# Paired mutations in a nanobody directed at a flavin reductase-like protein

The target was a flavin reductase-like domain-containing protein from Planctomycetota: MFRRVRQGLFGRSCSVSDSDFQKSSSEVIGSILGRIPSGLFVITWQEQAVDKTMLTSWLMQAGFNPPSISIAVGDGRRFLSAVGSGNFRFVINVLSENQRSLLGKFGKPPARDDEPFSGLDIRRSPCGAGILRDSVGWMECRARPAFLPAATEQSNGDHAIVVADVLAAERSSEGTPIVHLRKSGLHY

The starting binder was a nanobody (VHH): QVQLVESGGGLVQAGGSLRLSCAASGRLFSIIAMGWFRQAPGKEREFVAVVMVSDGVTDYAHSVKGRFTISRDNAKNTVYLQMNSLKPEDTAVYYCAVLQEDPHEGIEMYWGQGTQVTVSS

Folding the sequences together gives this model.
């Protein structure tokens, strides 16, 4: 039975030690993480005039001044090597609900790595990166030079956080962005 | 650790029907979509159909609209492709795919080993 002190800064009657909590299983934790609403995005960039892409969801606004975004990126992804090269620019394509057919192409396509836009009509951003037609919009970004490597020290083992400034953008349509949520309730 | 097991492929005469099924198991977290792709000899793997898990919305490649129907059962981890009015041009290896958001790997597409569909004239 917990008793609470109702006065001031003294909370002596309600004390919870770390031993009173049992760690949740990874399945339980995963089930709530999956309920965080997110978009779906295709990041595009070039390496020596060769197009590269990455489908991602862990993207969020990071600030207003300058306008900025954050992206959580899995360790070992090619995108992180590109960020580490310095002065790196890329495009974020905000996928619309009308672009579900593209998810397989940009997930882990079995096609040759140097033809990610095969069969697509695309535009080019100022830095040369691919812009997907009919997306909600796109943003050209510059990764900040203070990005740390994907070493486990700063990420606790699996992801790095990339912050980037938005340098150019266009709203391409009034389409509704894809929102990723589970419809089957609280279970996998 | 995600396993996708397709079944239902085979040889069928033009105009016939087949139903493919795919069961997903293993480390499943936040499934975004389930779908079917196909690859004919000498061609790139192409999109066939997708169903979005959150709202049930489906979409199809133009070449199969009206003939193929994707569906997902109440168990949520099995997807089907009903293929009607089959044509020789539908001959391909058909791959089940699951797109999910994994807390460790990010957004990843997982593929089955494929099932052969052959449509004879």

The target site comprised a helical stretch from Arg100 to Gly107, strand residues including Leu55 and Thr56, and loops bearing Trp58, Arg77 and much of the Val179–Tyr188 tail. Numbering is sequential along each chain, without an antibody scheme. Mutated residues are the binder's, and their contact partners the target's.

All structures and outcomes were computed, and none was confirmed by experiment. Each mutant was built on and compared with the incumbent, the best design at that point.

## Ala54 and Ile99

The starting design, which could not be placed reliably on the target, received alanine in place of Ser54 (CDR2) and isoleucine in place of Leu99 (CDR3). With these mutations, the modelled complex seemed more loosely bound. Its pose remained uncertain, leaving no contacts to interpret.

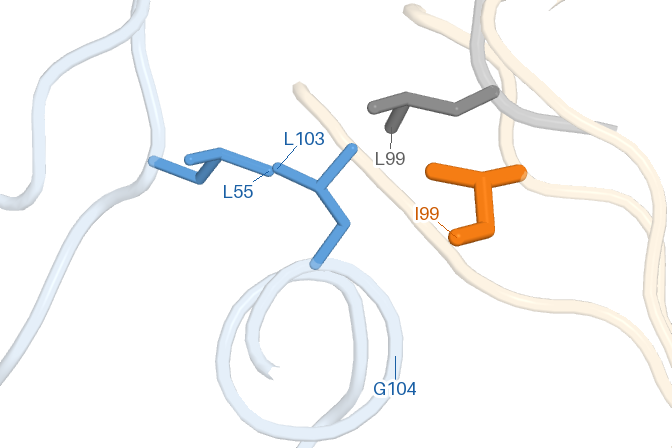
Isoleucine (orange) in place of Leu99 (gray), with target Leu55, Leu103 and Gly104 (blue). Throughout, dashed lines are the polar contacts of just the one model drawn; the text follows the consensus of the predictions, so the two can differ.

## Phe28 and Pro99

When phenylalanine in place of Leu28 (CDR1) and proline in place of Leu99 were introduced, predicted binding was weakened. Proline restricts the backbone, but without a dependable pose the cause stayed unknown.

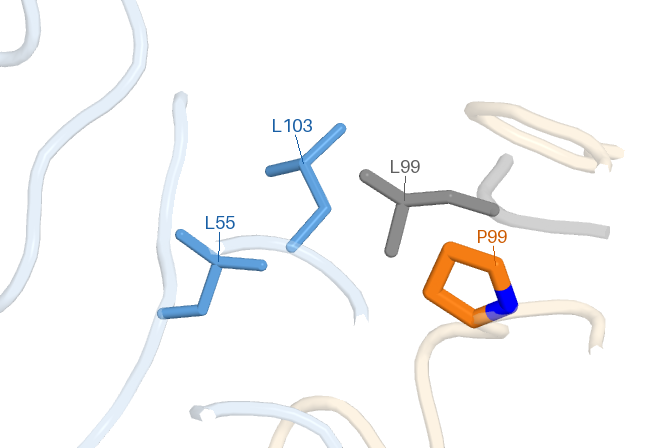
Proline in place of Leu99, with target Leu55 and Leu103.

## Ile29 and Glu53

Taken together, isoleucine in place of Phe29 (CDR1) and glutamate in place of Val53 (CDR2) appeared roughly binding-neutral in the prediction. The orientation stayed unresolved, and the incumbent stood.

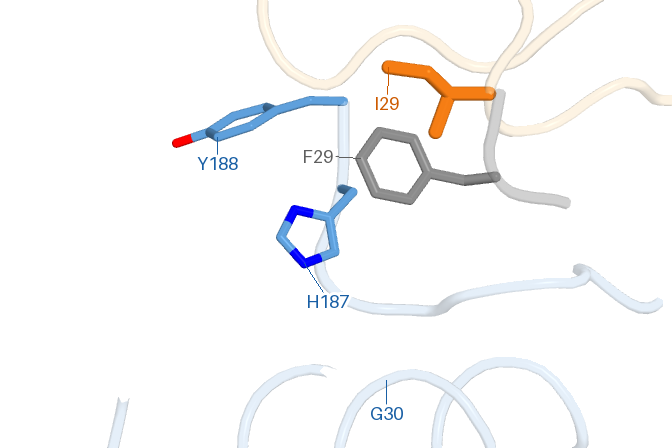
Isoleucine in place of Phe29, with target Gly30, His187 and Tyr188.

## Asn30 and Leu105

In the mutant with asparagine in place of Ser30 (CDR1) and leucine in place of Glu105 (CDR3), predicted recognition of the target was poorer. Again no trustworthy contacts emerged to explain it.

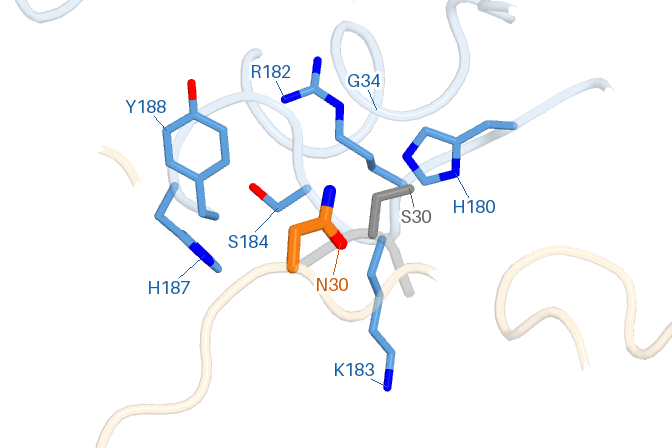
Asparagine in place of Ser30, with target residues including Arg182, Lys183 and Ser184.

## Asn30 and Pro107

Asparagine in place of Ser30 was next paired with proline in place of Ile107 (CDR3). Predicted binding went up sharply, and this mutant became the incumbent, now with a well-defined pose. Asn30 lay against target Arg182 and Ser184 and hydrogen-bonded to the backbone of Lys183 and Ser184. Pro107 nestled against target Leu40, Leu55, Thr56 and Ser57. Its ring may have stiffened CDR3 while covering a partly nonpolar patch, though neither mutation was tested alone.

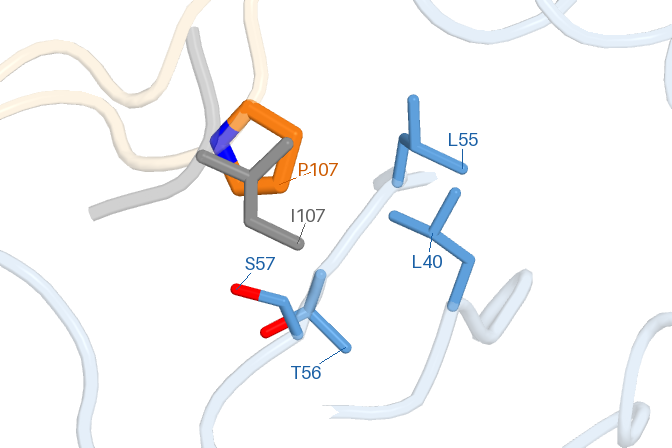
Proline in place of Ile107, with target Leu40, Leu55, Thr56 and Ser57.

## Phe101 and Tyr105

CDR3 received phenylalanine in place of Glu101, which had hydrogen-bonded to target Ser57 and Trp58, and tyrosine in place of Glu105, which had formed a salt bridge and backbone hydrogen bond with target Arg77. Compared with the incumbent, the mutant showed a large loss of predicted affinity. The pose became uncertain, plausibly because aromatic rings could not replace the carboxylates' polar interactions.

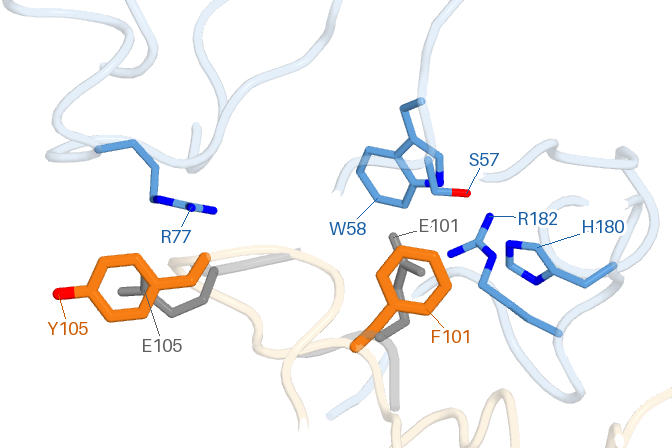
Phenylalanine in place of Glu101 and tyrosine in place of Glu105, with target residues including Ser57, Trp58 and Arg77.

## Lys104 and Thr108

This CDR3 mutant had lysine in place of His104, which had touched target Asp75 and hydrogen-bonded to its backbone, and threonine in place of Glu108, which had grazed target Gly107 and Pro109. The modelled complex seemed more tightly bound, and both mutations were retained. Thr108 packed against target Pro109, while Lys104 only brushed Gly74, Asp75 and Arg77. The compact threonine may have fitted better, but the contacts did not fully explain the gain.

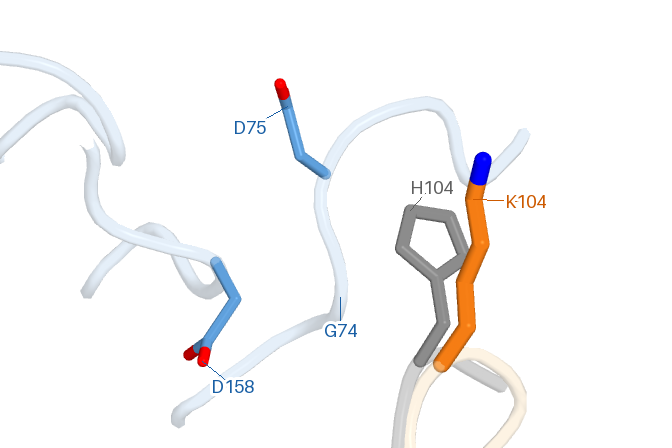
Lysine in place of His104, with target Gly74, Asp75 and Asp158.

## Asn32 and Tyr59

Ile32 (CDR1) rested on target Leu40 and His180, and Asp59 (CDR2) lightly touched target Glu97 and Arg100. When asparagine in place of Ile32 and tyrosine in place of Asp59 were introduced, predicted binding was greatly weakened. No reliable pose survived. Losing nonpolar packing, or an acid near Arg100, could have been responsible.

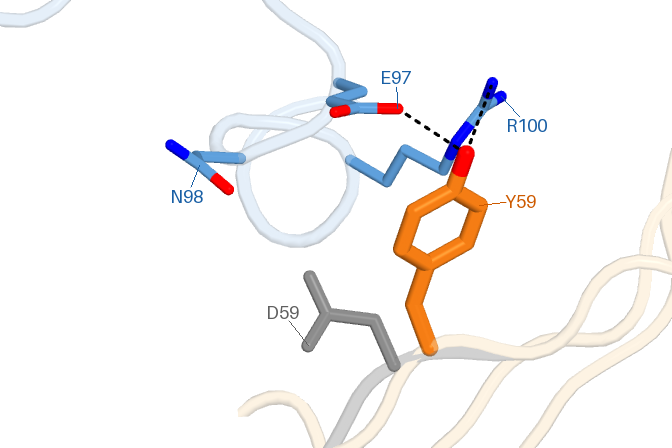
Tyrosine in place of Asp59, with target Glu97, Asn98 and Arg100.

## Asp54 and Ser109

Ser54 lay against target Leu181, while Met109 (CDR3) covered target Leu103, Gly104 and Gly107, sharing a backbone hydrogen bond with the last. Together, aspartate in place of Ser54 and serine in place of Met109 appeared to favor modelled binding, and both were carried forward. Asp54 hydrogen-bonded to the target backbone at Leu181, and Ser109 did so at Gly104 while keeping the Gly107 bond. Binder Met52 took up contact with target Leu103, although binder Asn30 stopped packing against Ser184. Short polar side chains probably suited these accessible backbone groups.

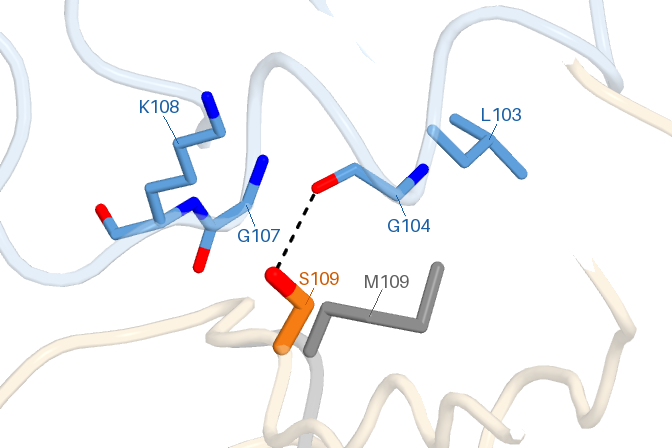
Serine in place of Met109, with target Leu103, Gly104, Gly107 and Lys108.

## Tyr29 and Leu52

Phe29 packed against target Tyr188, and Met52 (CDR2) against target Arg100 and Leu103. In the mutant with tyrosine in place of Phe29 and leucine in place of Met52, predicted recognition was much poorer. Tyr29 met target His187 instead, and Leu52 kept only Arg100, suggesting that the two lost hydrophobic contacts mattered.

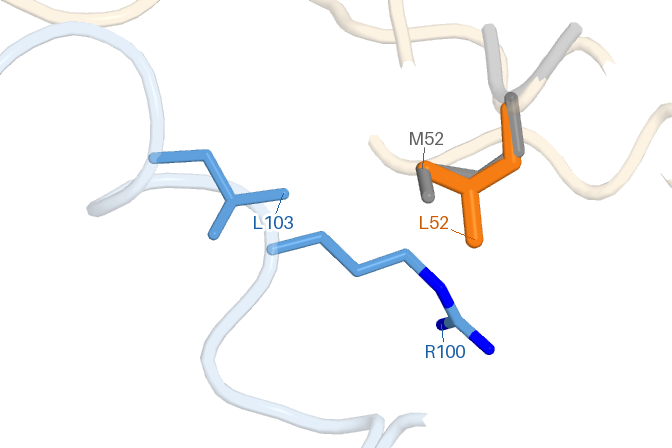
Leucine in place of Met52, with target Arg100 and Leu103.

## His29 and Asn99

Histidine in place of Phe29, the partner of target Tyr188, was combined with asparagine in place of Leu99, which had contacted target Leu55 and Leu103. Predicted binding went down steeply. His29 and Asn99 still touched Tyr188 and Leu103, respectively, and hydrogen-bonded to their backbones, but Leu55 was lost. The new bonds apparently could not offset the reduced nonpolar packing.

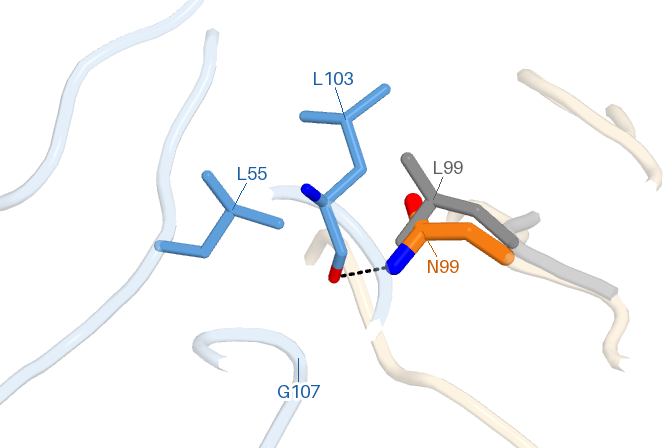
Asparagine in place of Leu99, with target Leu55, Leu103 and Gly107.

## Tyr99 and Leu103

Leu99 spanned the two target leucines, and Pro103 (CDR3) rested on target Tyr188. Relative to the incumbent, the binder carrying tyrosine in place of Leu99 and leucine in place of Pro103 showed a large loss of predicted affinity. It could no longer be placed reliably, perhaps through crowding by tyrosine or a loosened loop.

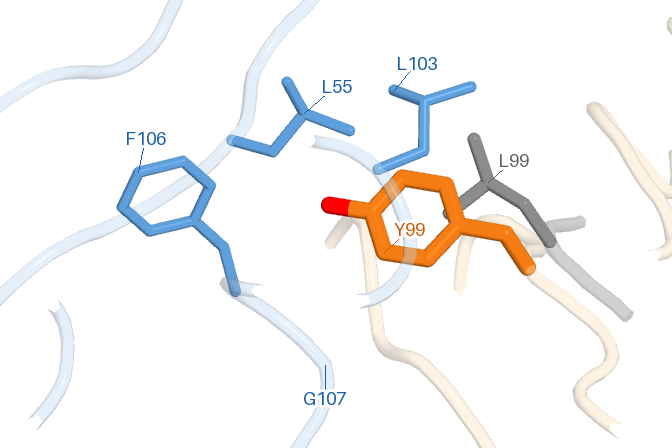
Tyrosine in place of Leu99, with target Leu55, Leu103, Phe106 and Gly107.

## Gln108 and Met109

Thr108 touched target Pro109, and Ser109 hydrogen-bonded to target Gly104 and Gly107. With glutamine in place of Thr108 and methionine in place of Ser109, the modelled complex seemed far more loosely bound. The pose shifted: Gln108 merely skimmed target Arg77 and Gly107, and Met109 lacked the Gly104 bond. Binder Glu101 gained packing against target Trp58, but Asn30 lost its bond to target Ser184. The longer side chains may have displaced the loop.

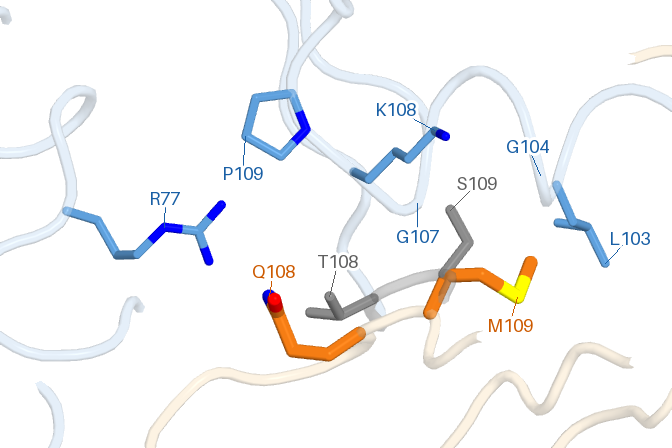
Glutamine in place of Thr108 and methionine in place of Ser109, with target residues including Gly104, Gly107 and Pro109.

## Glu54 and Leu101

Asp54 bonded to the backbone of target Leu181, while Glu101 bonded to target Ser57 and Trp58 and touched Arg182. When glutamate in place of Asp54 and leucine in place of Glu101 were introduced, predicted binding was severely weakened. Glu54 touched Leu181 and formed a salt bridge with target Arg35, and Leu101 packed against target Arg182 and Tyr188. These contacts seemingly did not compensate for the lost hydrogen bonds.

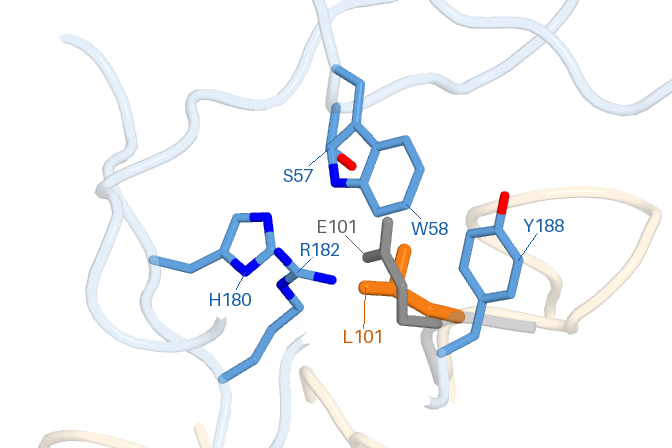
Leucine in place of Glu101, with target residues including Ser57, Trp58, Arg182 and Tyr188.

## Lys29 and Phe99

Phe29 contacted target Tyr188, and Leu99 target Leu55 and Leu103. Jointly, lysine in place of Phe29 and phenylalanine in place of Leu99 appeared to strongly disfavor modelled binding. Lys29 stayed on Tyr188, while Phe99 exchanged Leu55 for target Gly104. Binder Met52 lost target Leu103 and Ser109 lost Gly104, despite new contacts from binder Asn30 and Pro103. The bulkier ring may have disturbed packing along the helix.

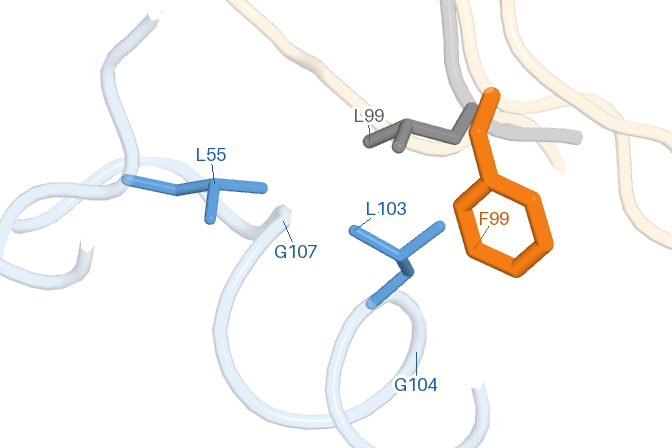
Phenylalanine in place of Leu99, with target Leu55, Leu103, Gly104 and Gly107.

## Tyr52 and Asp105

Met52 lay across target Arg100 and Leu103, and Glu105 paired with target Arg77. In the mutant with tyrosine in place of Met52 and aspartate in place of Glu105, predicted recognition was far poorer. The pose became unreliable. Tyrosine may have fitted the helix badly, or the shorter acid may have fallen short of Arg77.

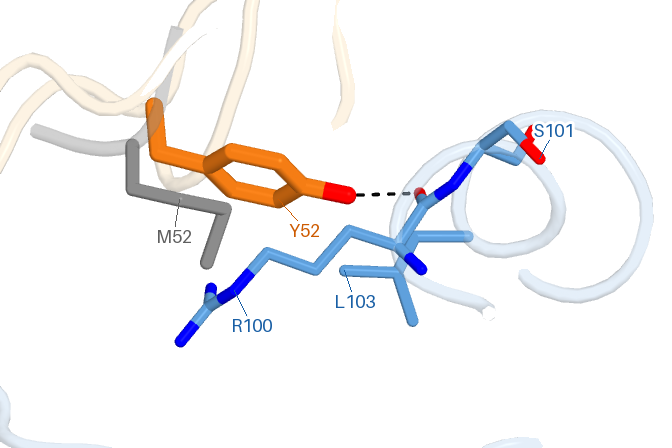
Tyrosine in place of Met52, with target Arg100, Ser101 and Leu103.

## Ile107 and Asp109

Isoleucine in place of Pro107, which had covered target Leu40, Leu55 and Thr56, was combined with aspartate in place of Ser109, which had engaged target Gly104 and Gly107. Predicted binding went down sharply. Ile107 lost Leu40 and Asp109 lost Gly104. Binder Glu101 gained a salt bridge with target Arg182, but Glu105 lost its own with target Arg77, suggesting that CDR3 had settled less favorably.

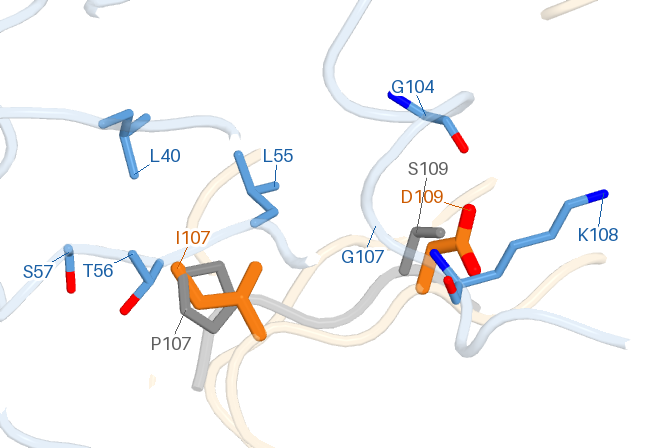
Isoleucine in place of Pro107 and aspartate in place of Ser109, with target residues including Leu40, Leu55, Thr56 and Gly104.

## The resulting design and the target's preferences

The best design carried Asn30, Asp54, Lys104, Pro107, Thr108 and Ser109. It had a confidently modelled interface and was predicted to bind far better than the start.

Its sequence was: QVQLVESGGGLVQAGGSLRLSCAASGRLFNIIAMGWFRQAPGKEREFVAVVMVDDGVTDYAHSVKGRFTISRDNAKNTVYLQMNSLKPEDTAVYYCAVLQEDPKEGPTSYWGQGTQVTVSS

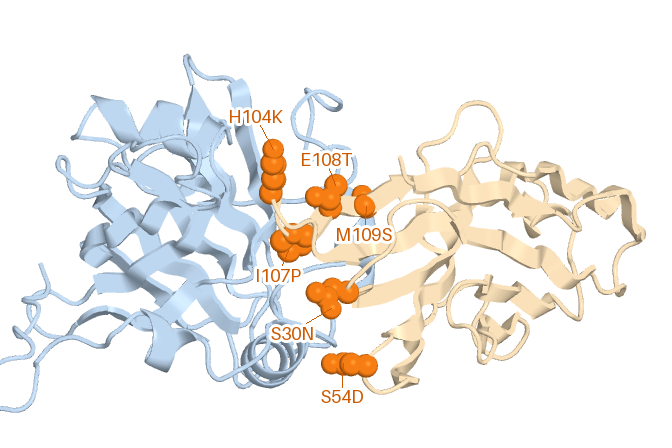
The whole final complex, with the target pale blue, the binder pale orange and side chains differing from the start as orange spheres.

Because mutations came in pairs, individual preferences remained inferences. The predictions favored closely fitted nonpolar side chains on the binder: Pro107 against target Leu40, Leu55 and Thr56; Leu99 between Leu55 and Leu103; Met52 across Arg100 and Leu103; Ile32 on His180; and Phe29 and Pro103 on Tyr188. Compact polar binder residues suited the target backbone, with Asn30 at Lys183 and Ser184, Asp54 at Leu181 and Ser109 at Gly104 and Gly107, while Thr108 fitted against Pro109. Binder acids were favored at Glu101, facing target Ser57 and Trp58, Glu105, facing Arg77, and Asp59, facing Arg100. Binder framework residues Phe37, Phe47 and Trp111 also lined the target helix, but were never varied.

The predictions argued against aromatics at binder positions 52 and 99, longer side chains at 54, 108 and 109, more polar replacements at 29, 32 and 99, and removal or shortening of the CDR3 glutamates at 101 and 105. New hydrogen bonds or salt bridges did not by themselves signal improvement when established contacts were lost.